Mutating a minibinder against a Paenibacillus DinB-like protein

The starting design is a 64-residue minibinder with two helices and a tail, set against a DinB-like domain-containing protein from Paenibacillus.

Target: MAIKTQLQQLIANYRSGGEALAEAVRGLNEGELLHHRLPEKWSIKQIAIHLADAELAVSFRVRNILSENSPPLQVFEQDNWTNTLDYEALDLEAALQRFQLLRAANSELLERLNEEAWTRTGEHPENGLITLEGLIAGQIAHLQGHIEQIDVSLQDYRSR

Starting binder: RDDYDDLDDDDEIQERFFRKFADYMLERYLERRRDSGGGGDDDEEDLIFFKQIFFFMFYFDFRR

Here is the predicted structure of the unmutated complex.
Amino acid sequence: MAIKTQLQQLIANYRSGGEALAEAVRGLNEGELLHHRLPEKWSIKQIAIHLADAELAVSFRVRNILSENSPPLQVFEQDNWTNTLDYEALDLEAALQRFQLLRAANSELLERLNEEAWTRTGEHPENGLITLEGLIAGQIAHLQGHIEQIDVSLQDYRSR
Amino acid sequence: RDDYDDLDDDDEIQERFFRKFADYMLERYLERRRDSGGGGDDDEEDLIFFKQIFFFMFYFDFRR
């Protein structure tokens, strides 16, 4: 019935990510959103849309880990997605809404789980087994790292 | 000088959040071993834990 406090906090941290990303980019103008700190670095807009598209993969992985016995986890090439799909031409607000809805939908599933479910695994083709807890904890860290990148890029733009 | 001033901002971000992830997972691993009666030699669970930590070293790519 009740799960451990660490898992309750993990879910809360994961759920809060949708608003955290929106806040990090709220009110930025086009110059700020399209700023590249260096030619080979992503712009703020590319980072934000990458997060929304990566959440599609997270959503699929969560559902497969919960419904299948250690299923293979599909991987994607984030640079290929960013460049081939031309993220800078996409609608940022739509991506932010998609990210928030996916985080909310995934969190609804996670909140219903008993503690055993969190030890369920999927198989990454390169790296072996990943637990559901590891997947979610990793996505929390992934978002926070990208928010720091957004902050660094914004400071760089404004220092010019 | 670029090597000195702006080196590794993204590398530092990657290392910091990998360490936060690793610390969390280690704490949870130790808690689960304690709750399962402690001192068990469940090599499969240990292998999953250590491989998972190693995988996430390469999963986070903040250098973009």

The binder's first helix lies along the target helix running from E133 to Q149. Its second helix covers the target strands between H124 and T131, and its tail reaches target W42 and D79. All structures and binding effects here are computed, not measured.

Each trial is compared with the parent, the best design so far. Mutations are always in the binder, and target residues are marked as such.

What does F17M+E31H do? F17 rests against target Q144, G145 and E148, and E31 hydrogen-bonds to target Q6. Predicted affinity increases, and this becomes the parent. M17 trades target E148 for A141, while H31 meets target I3. Flexible methionine may fit the helix surface better, though either mutation could be responsible.

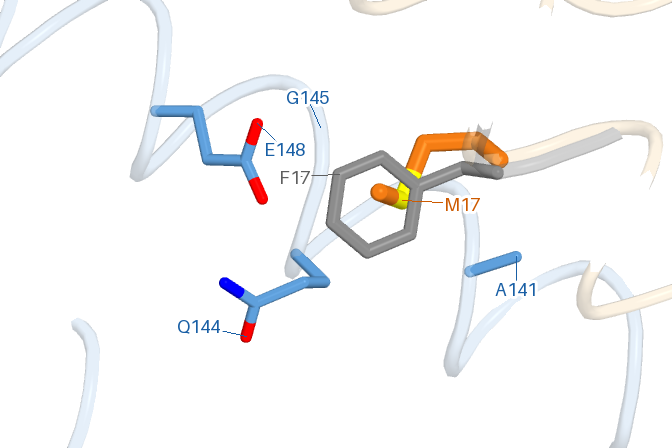
F17M near target A141, Q144, G145 and E148, with the old side chain gray, the new one orange and target residues blue. Dashes in these pictures mark polar contacts in a single prediction; the discussion ignores those that don't recur across predictions.

How does R1I+Y4F+E27R+D35K fare? R1 and Y4 make little or no contact, while the parent's E27 hydrogen-bonds to target Q6 and D35 touches target I3. Predicted affinity holds level, so the parent stays. K35 forms a salt bridge with target E115 as R27 loses the hydrogen bond, perhaps an even trade.

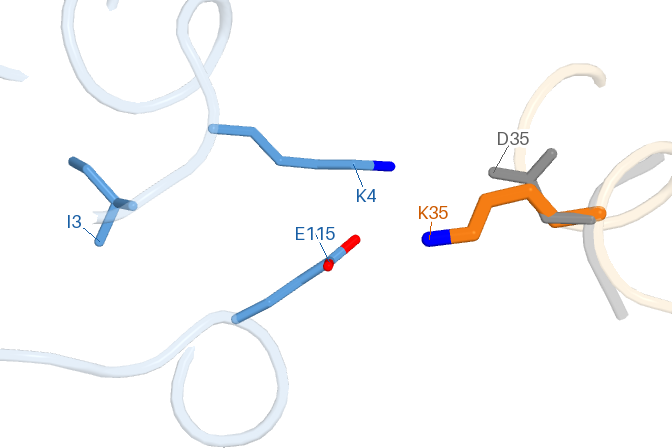
D35K near target I3, K4 and E115.

What about K20E+Y24R? K20 grazes target Q144, and Y24 lies against target L10, E133 and A137, hydrogen-bonding to E133. The modelled interaction gets weaker. E20 has no lasting contact and R24 keeps only target L10. Arginine probably cannot replace a ring that both covers nonpolar surface and offers a hydroxyl.

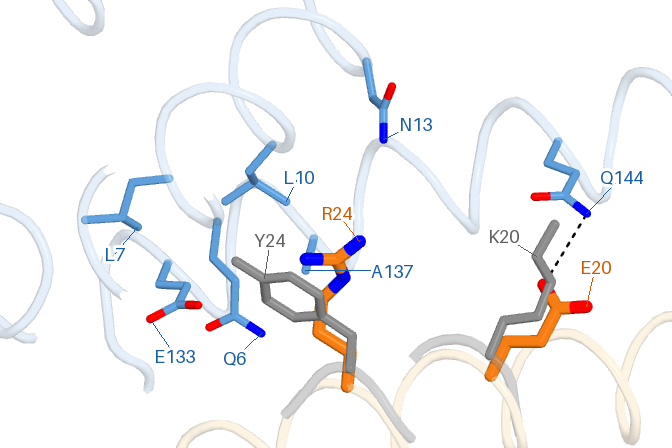
Y24R and K20E near target L10, E133, A137 and Q144.

Does Q52N+R64K change anything? Q52 touches target I130 and hydrogen-bonds to target T131. R64 holds target W42 and forms a salt bridge with target D79. The pair is predicted to be harmless, without displacing the parent. The shorter amide keeps the hydrogen bonds and lysine keeps the bridge, which likely explains the tie.

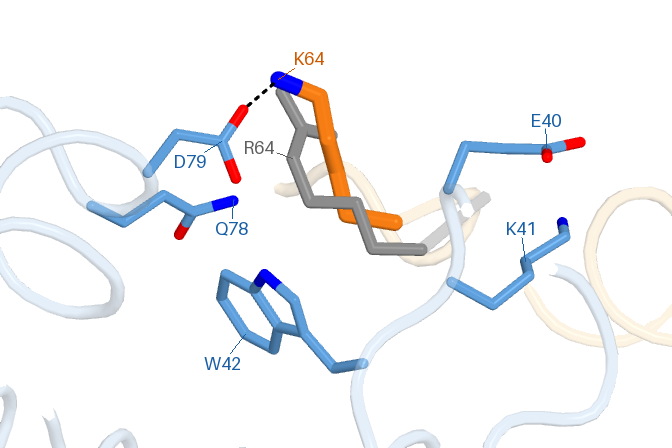
R64K near target W42 and D79.

What follows from F21A+D35S+R64E? F21 covers target G134, A137 and G138, D35 touches target I3, and R64 holds target W42 and D79. Predicted affinity decreases sharply, and the binder shifts. A21 hardly reaches the target, S35 loses contact, and E64 leaves its partners for target R61. Glycines leave room for a ring that alanine probably cannot fill, and target D79 may also repel glutamate.

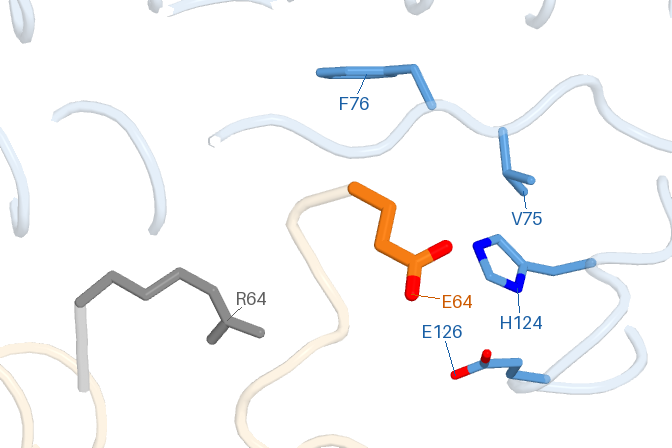
R64E near target V75, F76, H124 and E126, with the old binder laid onto the new pose.

Where does F18T+D35R+F60Y+R64K lead? F18 has no stable partner, D35 touches target I3, F60 sits on target G138, A141 and H142, and R64 holds target W42 and D79. Predicted affinity is essentially unchanged, and the parent remains. Y60 adds a hydrogen bond to target Q139 and K64 preserves the salt bridge, but R35 slips away from target I3. The new bond brings no net gain in this combination.

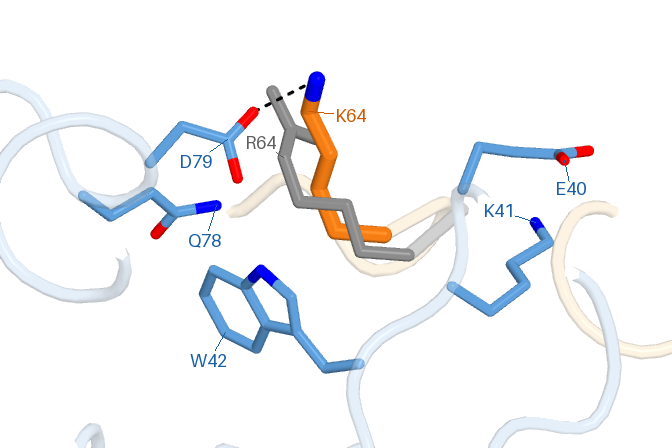
R64K beside target W42 and D79.

How does the design respond to Y4H+F21Q+Y24R+F55Y? Y4 is free, F21 and Y24 flank target A137, and F55 contacts target H124, N127 and I130. The modelled interaction gets much weaker, and the pose moves. Q21 leaves the target glycines, R24 loses contact, and Y55 retains only target N127. Removing neighbouring rings plausibly undermines the central packing.

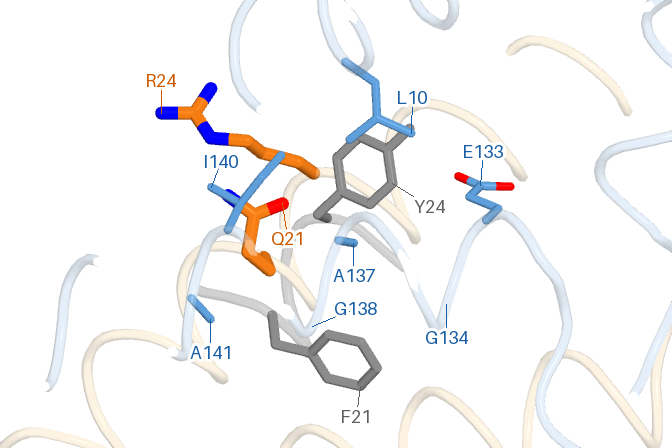
F21Q and Y24R near target L10, G134, A137 and G138.

What happens with K51N+Y59N+F60Y+R64V? K51 and Y59 make little or no contact, F60 sits on target G138, A141 and H142, and R64 holds target W42 and D79. The set is predicted to be helpful and becomes the parent. N51 hydrogen-bonds to the backbone of target N127 and L129, N59 to target H124 and N127, and Y60 to target Q139. V64 stays against target W42 without the salt bridge. Short amides seem to suit the exposed polar groups of the strands, though no mutation is tested alone.

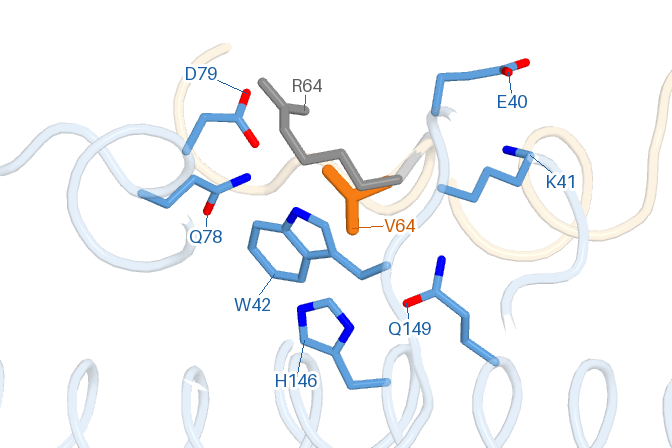
R64V near target W42, D79 and Q149.

What is the effect of I13N+K20L+N51W? I13 nestles against target G145, E148 and Q149, K20 hydrogen-bonds to target Q144, and N51 bonds to the strand backbone. Predicted affinity is far lower. The binder has no reliable placement, so new contacts cannot be read. Making a packing residue polar while replacing hydrogen-bonding residues with greasy ones may be to blame.

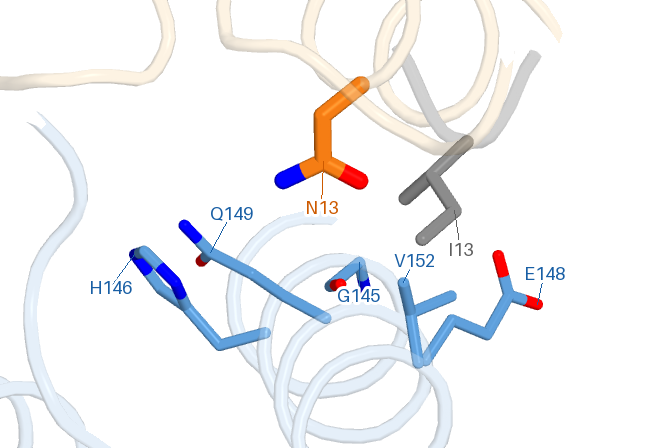
I13N near target G145, E148 and Q149.

How about M17A+L47I+F58K+F62Y? M17 contacts target A141, Q144 and G145, L47 and F58 contribute little contact, and F62 lies on target H142, G145 and H146. This combination is expected to hurt. Y62 keeps its place and adds hydrogen bonds to the target backbone, but A17 only brushes the helix. Lost packing at 17 is a plausible cause.

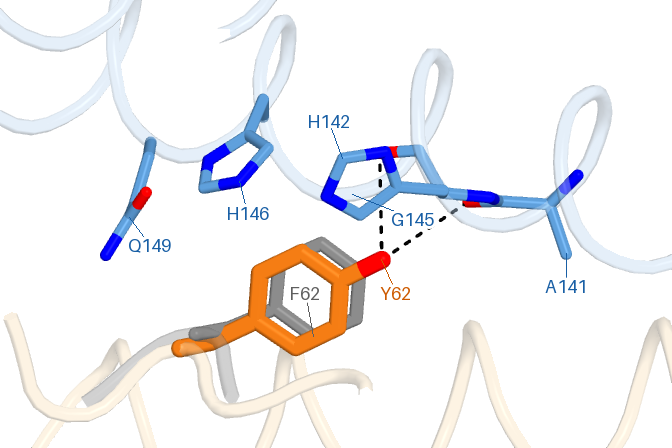
F62Y near target A141, H142, G145 and H146.

What comes of K20R+Y24K+R28K? K20 bonds to target Q144, Y24 spans target Q6, L10, E133 and A137, and R28 touches target Q6 and pairs with target E133. Predicted affinity decreases. R20 keeps the hydrogen bond and K28 the salt bridge, but K24 almost loses contact. Again, a basic chain seems a poor substitute for this tyrosine.

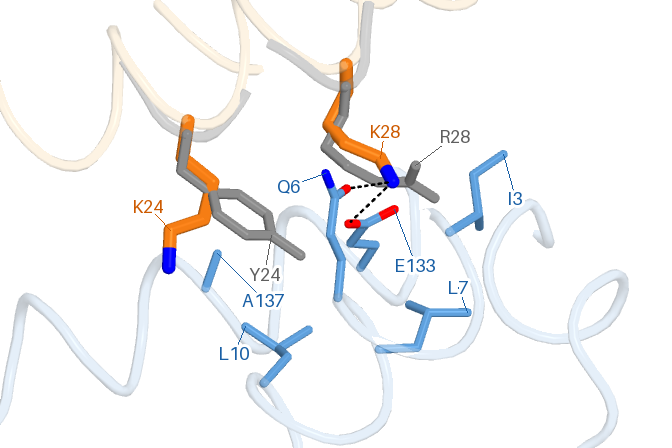
R28K and Y24K near target Q6, L10, E133 and A137.

How does K20E+F21E+F54Y+F62W turn out? K20 bonds to target Q144, F21 covers target G134, A137 and G138, F54 skims target N127, and F62 lies by target H142 and H146. The set is predicted to be very harmful. W62 preserves its position's contacts, whereas E20 lets go and E21 retains only target A137. A carboxylate probably suits this nonpolar patch badly.

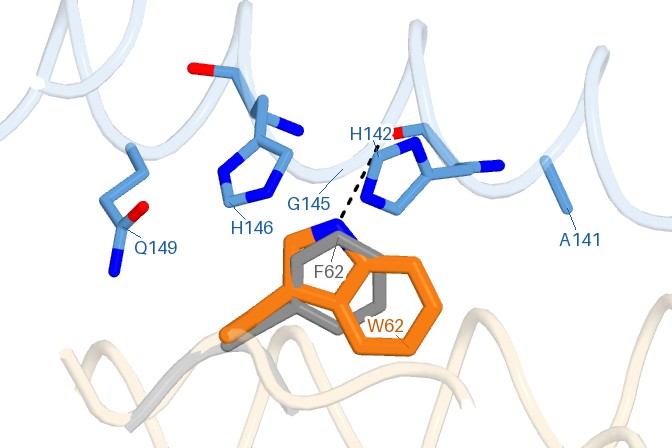
F62W near target H142, G145 and H146.

What does D10E+R16S+M17F+F58L bring? D10 forms salt bridges with target R37 and K41, and R16 with target E148. M17 contacts target A141, Q144 and G145, and F58 skims target N127. Predicted affinity drops steeply. E10 keeps its bridges, but S16 cannot, and F17 moves toward target H142. K20 turns from target Q144 to E148, suggesting that losing the arginine and restoring the ring disturb this stretch.

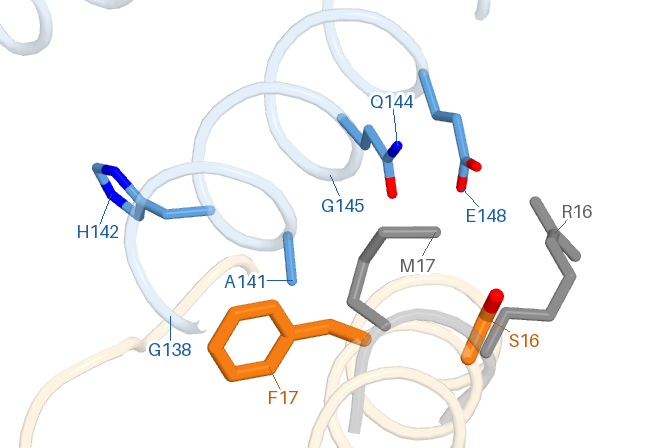
M17F and R16S near target A141, H142, Q144 and E148.

And F21Y+H31E+Q52N? F21 covers target G134, A137 and G138, H31 touches target I3, and Q52 bonds to target T131. The modelled interaction gets stronger, making this the parent. Y21 keeps the packing and hydrogen-bonds to the backbone of target G134. The restored E31 pairs with target K4 and bonds to target Q6, while N52 still holds target T131. Q52N was part of a neutral pair earlier, so the gain more likely comes from 21 or 31.

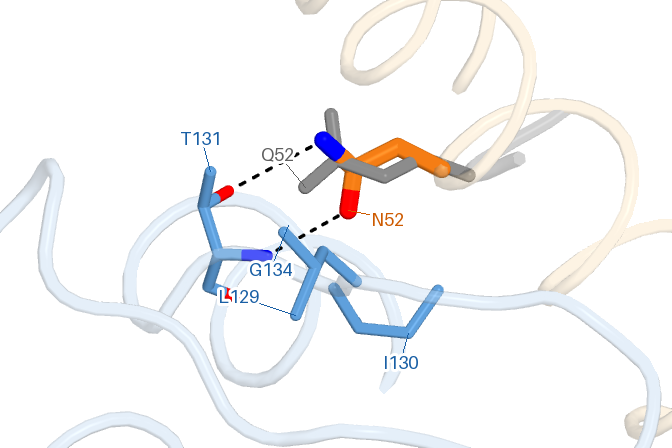
Q52N near target I130 and T131.

Does R34A+V64K matter? R34 has no stable partner, and V64 meets target W42 through side chain and backbone. Predicted affinity stays about the same, and the parent is kept. A34 is also free, and K64 recovers the salt bridge with target D79 while E31 loses its own with target K4. A positive charge at the tip appears optional.

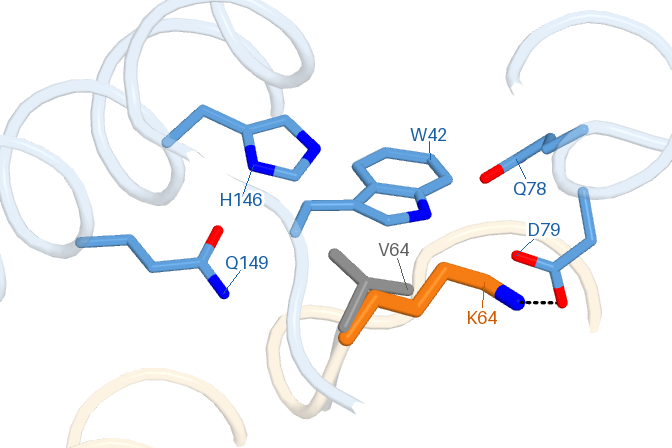
V64K near target W42, D79 and Q149.

What results from E31P+R32S+Y60A+F62Y? E31 pairs with target K4 and R32 with target E133. Y60 contacts target G138, Q139 and H142, and F62 target H142, G145 and H146. Predicted affinity is much lower. P31 and S32 lose contact, A60 leaves its site, and Y62 slides into the vacancy. Lost salt bridges, a missing ring and a proline that may distort the helix could all contribute.

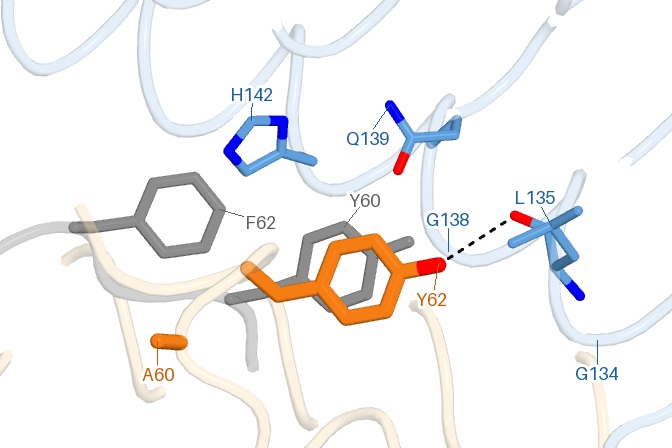
F62Y and Y60A near target G138, Q139 and H142, with the old binder laid onto the new pose.

The best design overall is the parent produced by F21Y+H31E+Q52N. It carries F17M+F21Y+K51N+Q52N+Y59N+F60Y+R64V relative to the start, and its predicted affinity is far higher, with a confidently modelled interface.

Final binder: RDDYDDLDDDDEIQERMFRKYADYMLERYLERRRDSGGGGDDDEEDLIFFNNIFFFMFNYDFRV

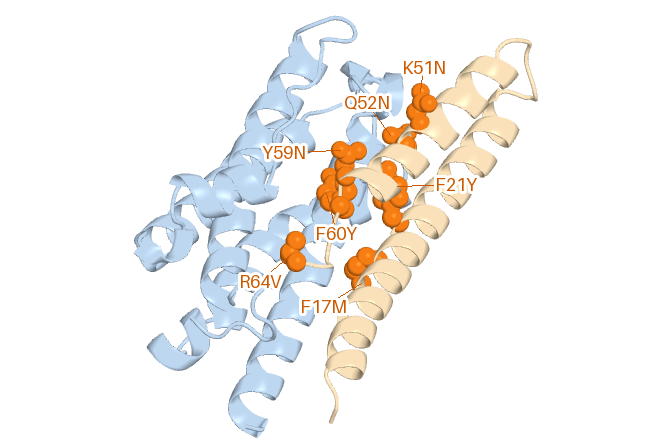
The final complex, with the target pale blue, the binder pale orange and side chains that differ from the start as orange spheres.

The predictions favor covering the target's glycine- and alanine-rich helix face, G134 to G145, with substantial side chains: isoleucine at binder position 13, methionine at 17, tyrosine at 21 and 24, and rings at 56, 60 and 62. Against the target strands, they favor asparagines at 51, 52 and 59 around F55. At the edges they favor complementary charges, with binder D10 facing target R37 and K41, R16 facing E148, R28 and R32 facing E133, and E31 facing K4. Position 64 accepts valine, lysine or arginine against target W42.

The predictions argue against small or flexible polar residues at 21, basic residues at 24, alanine at 17 or 60, serine at 16, proline at 31 and glutamate at 64. These were all tested alongside other mutations, so the repeated patterns at 21 and 24 are the firmest lessons.